# Side-chain swaps in an antibody Fv against vitellogenin-1

The target is vitellogenin-1 (vit-1) from Caenorhabditis elegans.

Target sequence: SVCKVQKNQIRTFDDVLYNTPLTTCYSLIAKDCSEEPTFAVLSKKTEKNSEEMIIKVIRGEQEIVAQLQNEEIRVKVDGKKILSEDYSAHQIERLGESDIVIELPEGEVRFDGYTIKTQLPSYSRKNQLCGLCGNNDDESTNEFYTSDNTETKDIEEFHRSYLLKNEECE

Starting Fv, with each chain numbered sequentially: VH: EVQLVQSGAEVKKPGSSVKVSCKASGGTFSTYVISWVRQAPGQGLEWMGVIRPIFGKANYAQKFQGRVTITADESTSTAYMELSSLRSEDTAVYYCARSRNYRTAFDYWGQGTLVTVSS VL: NFMLTQPHSVSESPGKTVTISCTRSSGSIASDYVQWYQQRPGSAPTTVIYEDYQRPSGVPDRFSGSIDSSSNSASLTISGLKTEDEADYYCQSYDSSNHYWVFGGGTKLTVL

All structures and binding effects here are predicted by computation, not measured at the bench.

## Heavy Gly27 to Lys and Arg100 to Pro

Swapping heavy Gly27 to Lys and Arg100 to Pro is predicted to be helpful, and this candidate becomes the working design. In CDR-H1, Gly27 has a backbone hydrogen bond to target Asn166; Lys27 instead lies against target Leu164 and pairs its backbone with that of target Lys165. In CDR-H3, proline gives up arginine's salt bridge to target Glu63, while neighbouring heavy Asn101 gains a hydrogen bond to the backbone of target Asp78. The salt bridge seems dispensable, but neither swap can be credited alone.

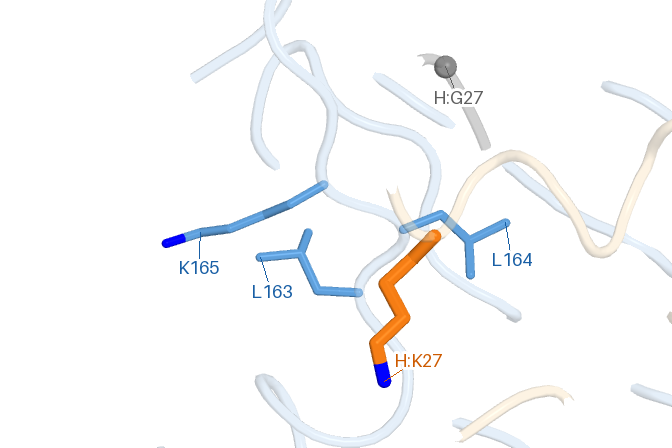
Heavy Gly27 to Lys near target Leu163, Leu164 and Lys165, with the old residue gray, the new one orange and the target blue. Here and below, any dashes link polar atoms that lie close in one sampled model; the text counts only contacts that most of the models share.

## Heavy Lys27 to Gly, Thr31 to Ile and Lys57 to Arg

With heavy Gly27, Ile31 and Arg57, the candidate is predicted to bind about as well, so the working design stands. Gly27 loses the contacts with target Leu164 and Lys165. Ile31 keeps target Ile58 and trades Leu42 for Lys56, while Arg57 touches target Glu36 without lysine's salt bridge. The effects may be small or may cancel.

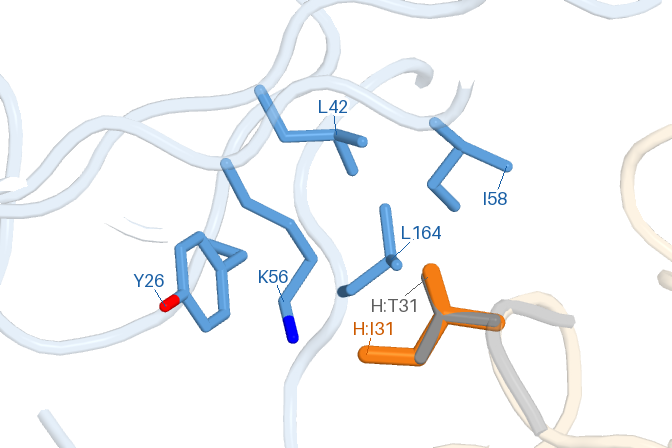
Heavy Thr31 to Ile among target Tyr26, Leu42, Lys56, Ile58 and Leu164.

## Light Tyr100 to Gly

Light Tyr100 to Gly is predicted to be harmless, but offers no gain and is not kept. Neither residue at this CDR-L3 position stays in contact with the target, which probably explains why the ring can go.

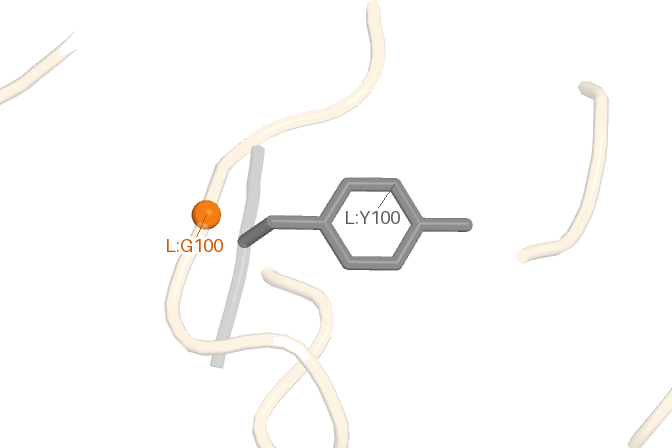
Light Tyr100 to Gly, with no target residue close enough to draw.

## Heavy Thr28 to Tyr and light Asn98 to Leu

Predicted binding is essentially unchanged with heavy Tyr28 and light Leu98, and neither is carried forward. Thr28 touches target Leu164 and Asn166; tyrosine also reaches target Cys25 and Tyr26 and hydrogen bonds to the Tyr26 backbone. Meanwhile heavy Lys27 leaves target Leu164 and Lys165 for Asn166 and Glu168, so the two neighbours may compete for one patch. Light position 98 remains off the target.

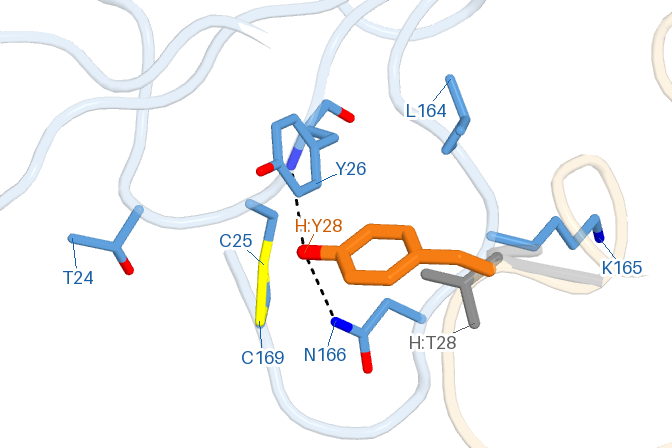
Heavy Thr28 to Tyr beside target Cys25, Tyr26 and Leu164 through Asn166.

## Light Tyr33 to Trp

Light Tyr33 to Trp is predicted to be neutral, and the working design keeps tyrosine. Both rings rest against target Lys80 from CDR-L1, and the larger one finds no new partner. Tyrosine apparently offers enough surface for the lysine's hydrocarbon chain.

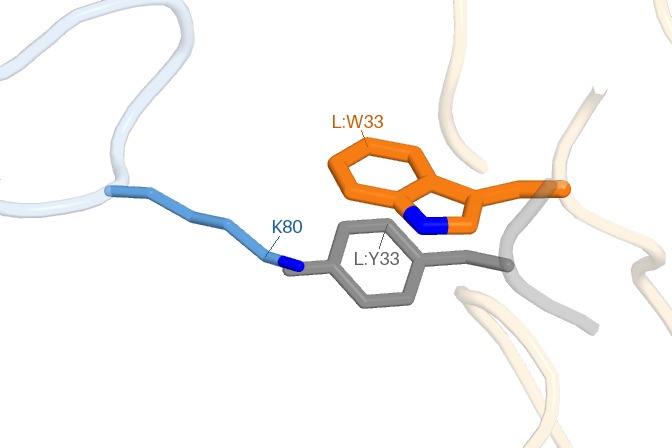
Light Tyr33 to Trp next to target Lys80.

## Heavy Thr31 to Ile, light Tyr53 to Asn and light Gln54 to Glu

Together, heavy Ile31, light Asn53 and light Glu54 are predicted to stabilize the complex, and all three enter the working design. Ile31 retains threonine's contacts with target Leu42 and Ile58 and adds Lys56 and Leu164. A branched hydrocarbon suits this largely nonpolar patch. The two CDR-L2 positions make no lasting contact before or after, so Ile31 is the likeliest contributor, although it is not tested alone and its earlier combination gives no gain.

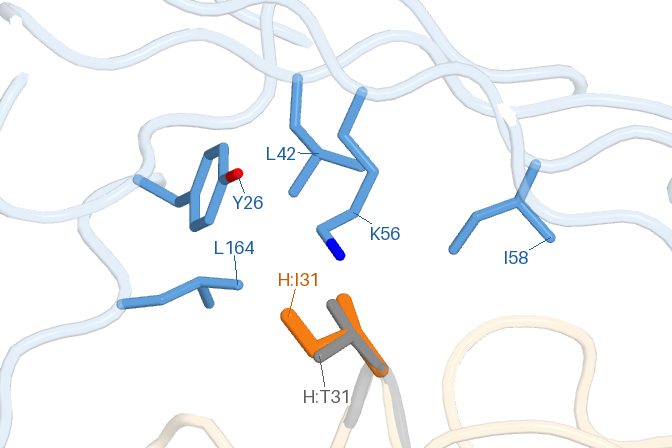
Heavy Thr31 to Ile with target Tyr26, Leu42, Lys56, Ile58 and Leu164.

## Heavy Lys27 to Gly, heavy Arg103 to Trp and light Tyr100 to Gly

The candidate carrying heavy Gly27, heavy Trp103 and light Gly100 is predicted to bind far worse and is dropped. In the working design, Lys27 meets target Leu164 and Lys165, and Arg103 in CDR-H3 lies against target Asp78. The candidate cannot be placed reliably on the target, so its contacts are unknown. Both glycine swaps have appeared in neutral candidates, which casts suspicion on replacing a positive side chain with a bulky ring beside an aspartate.

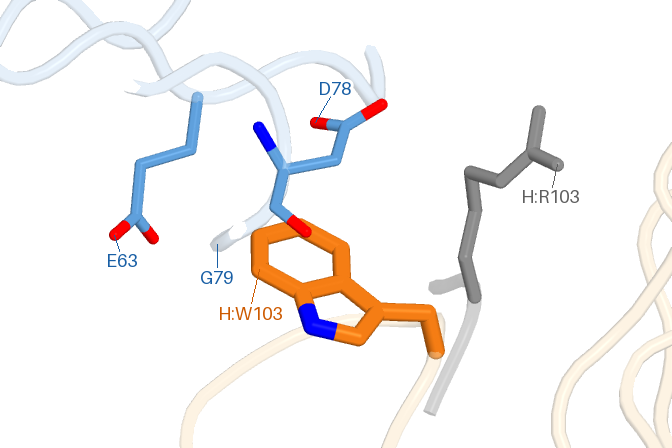
Heavy Arg103 to Trp with target Glu63, Asp78 and Gly79.

## Heavy Ile31 to Tyr, light Tyr33 to Asn and light Ser96 to Tyr

Introducing heavy Tyr31, light Asn33 and light Tyr96 is predicted to be very harmful, and none is kept. The modelled arrangement is too uncertain to yield new contacts. Tyrosine may be too large for the space Ile31 fills among target Leu42, Lys56, Ile58 and Leu164. Beforehand, light Tyr33 only grazes target Lys80 and light Ser96 has no regular partner, but either swap could share the blame.

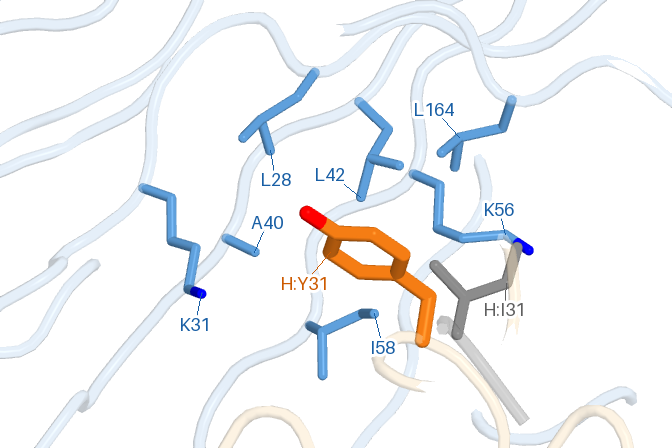
Heavy Ile31 to Tyr amid target residues including Leu42, Lys56, Ile58 and Leu164.

## Heavy Lys27 to Gly and Ala105 to Pro

Heavy Lys27 to Gly with Ala105 to Pro is predicted to destabilize the complex, so the working design is retained. Gly27 gives up target Leu164 and Lys165, and heavy Ile31 loses target Leu42 and Leu164. Position 105 in CDR-H3 does not engage the target with either residue, so any harm from proline is probably indirect.

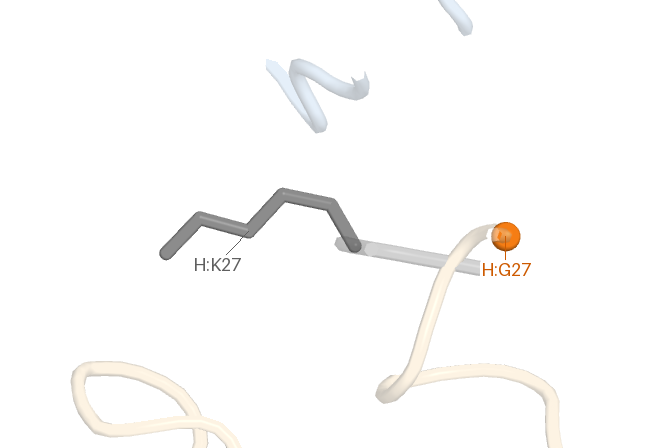
Heavy Lys27 to Gly, with the old binder overlaid on the new pose and no target residue in range.

## Heavy Lys27 to Gly, heavy Asn59 to Tyr and light Tyr100 to Gly

Far worse binding is predicted for heavy Gly27, heavy Tyr59 and light Gly100, and the candidate is set aside. Gly27 again loses lysine's contacts, while position 59 in CDR-H2 only brushes target Glu61 before and after. Elsewhere, heavy Arg52 loses a salt bridge to target Glu63 and heavy Ile31 loses target Leu164. Tyr59, the only previously untried swap, may disturb its neighbours, but its own contacts do not explain so large a drop.

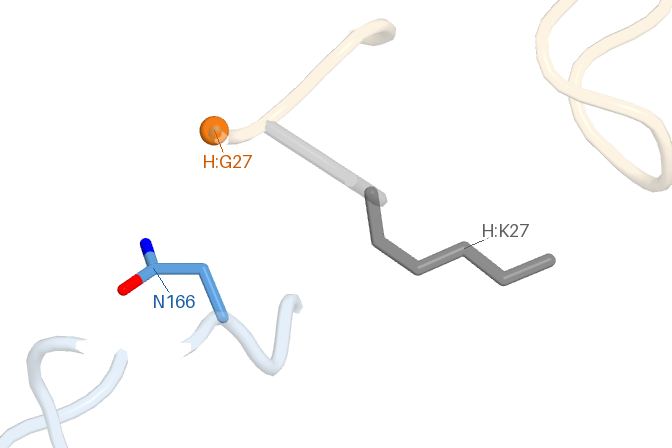
Heavy Lys27 to Gly near target Asn166, with the old binder overlaid on the new pose.

## Heavy Lys27 to Gly, heavy Thr28 to Tyr and light His99 to Arg

The candidate carrying heavy Gly27, heavy Tyr28 and light Arg99 is predicted to bind better and becomes the working design. Where Thr28 touches only target Asn166, Tyr28 also covers target Tyr26 and Leu164 and hydrogen bonds to the Tyr26 backbone. Gly27 vacates Leu164, perhaps making room for the ring. In CDR-L3, Arg99 replaces histidine's hydrogen bond to target Glu61 with a salt bridge, a natural match for a carboxylate. Either site, or both, could supply the gain.

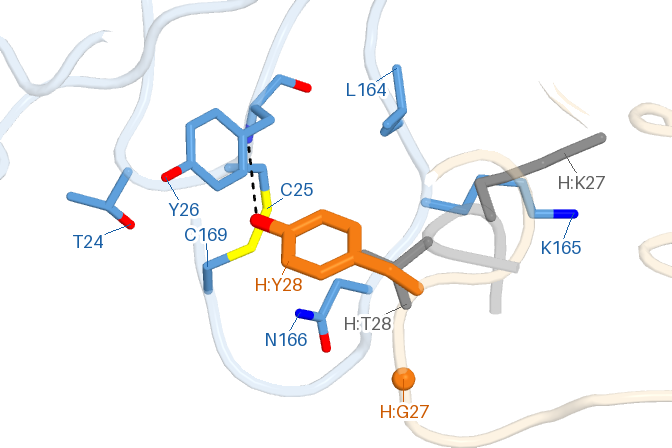
Heavy Thr28 to Tyr and Lys27 to Gly beside target Cys25, Tyr26 and Leu164 through Asn166.

## Light Tyr94 to Asn

Light Tyr94 to Asn is predicted to be slightly harmful and is not adopted. From CDR-L3, tyrosine hydrogen bonds to target Glu61, whereas asparagine makes no lasting contact, probably because it is too short. The cost may be modest because Glu61 has other partners on the antibody.

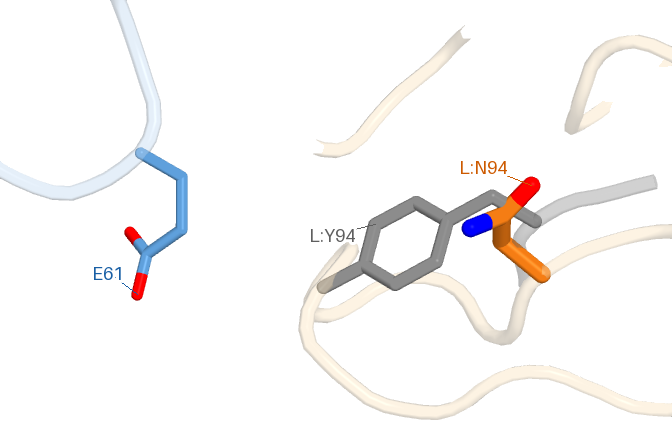
Light Tyr94 to Asn near target Glu61.

## Heavy Pro100 to Glu and light Tyr100 to Gly

Heavy Glu100 and light Gly100 are predicted to be harmless together, leaving the working design as it is. Like proline, the glutamate hardly reaches target Glu63, which may limit repulsion between the two acids. Light position 100 again stays clear of the target.

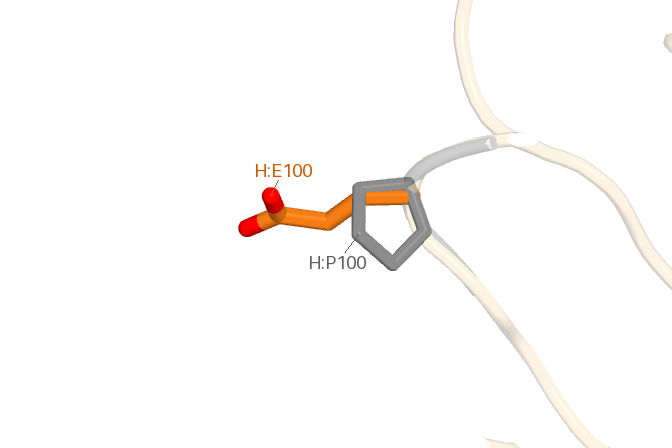
Heavy Pro100 to Glu, with no target residue near enough to show.

## Heavy Ala105 to Pro

On its own, heavy Ala105 to Pro is predicted to destabilize the complex, so alanine stays. Neither residue holds a target contact, yet heavy Ile54 loses target Leu42 and heavy Lys57 loses its salt bridge to target Glu36. Proline restricts the backbone and lacks an amide hydrogen, so it may reshape CDR-H3 and shift how the Fv sits. That would also fit the earlier loss alongside heavy Gly27.

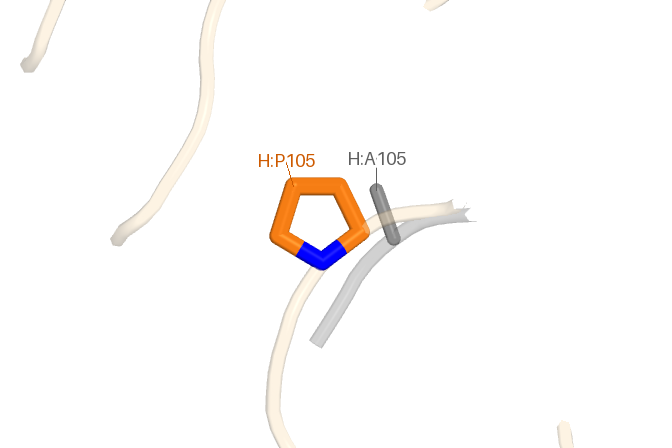
Heavy Ala105 to Pro, with no target residue within drawing range.

## The final design

The best design is the candidate that introduces heavy Gly27, heavy Tyr28 and light Arg99 together, and it is predicted to bind far better than the starting Fv. Its net swaps are heavy Thr28 to Tyr, Thr31 to Ile and Arg100 to Pro, and light Tyr53 to Asn, Gln54 to Glu and His99 to Arg.

Final sequence: VH: EVQLVQSGAEVKKPGSSVKVSCKASGGYFSIYVISWVRQAPGQGLEWMGVIRPIFGKANYAQKFQGRVTITADESTSTAYMELSSLRSEDTAVYYCARSPNYRTAFDYWGQGTLVTVSS VL: NFMLTQPHSVSESPGKTVTISCTRSSGSIASDYVQWYQQRPGSAPTTVIYEDNERPSGVPDRFSGSIDSSSNSASLTISGLKTEDEADYYCQSYDSSNRYWVFGGGTKLTVL

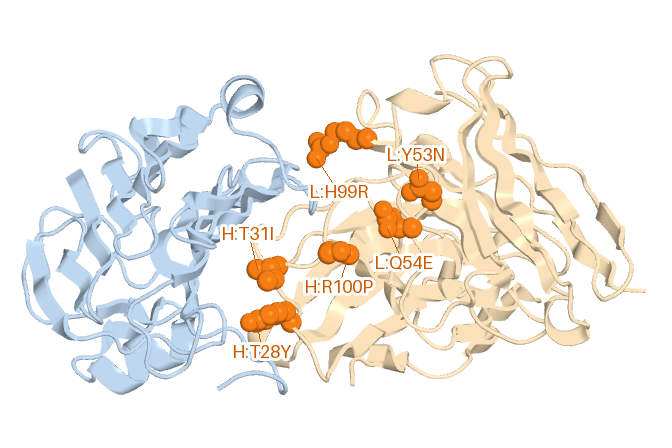
The whole final complex, with the target pale blue, the binder pale orange and side chains that differ from the start as orange spheres.

## What this target wants from a binder

The predictions favor nonpolar cover over target Tyr26, Leu42, Ile58 and Leu164. That means a hydrogen-bonding aromatic at heavy 28, paired here with Gly27, and a medium-sized branched side chain at heavy 31, though both preferences are inferred from combined swaps. Heavy Ile54 and Phe55, never varied, extend this cover toward target Pro37, Phe39 and Ala40.

Around that patch, the models favor complementary charges and hydrogen bonds. Target Glu61 takes a positive side chain at light 99 and a long donor such as tyrosine at light 94. Target Asp78 meets heavy Asn101 and Arg103, target Glu36 pairs with heavy Lys57, and target Lys80 meets light Glu51 and an aromatic at light 33. Position 100 in either chain tolerates change.

The predictions disfavor proline at heavy 105 and, mildly, shortening light Tyr94. Bulky aromatics at heavy 31, 59 and 103 also deserve caution: each appears in a candidate predicted to bind far worse, although none is tested alone.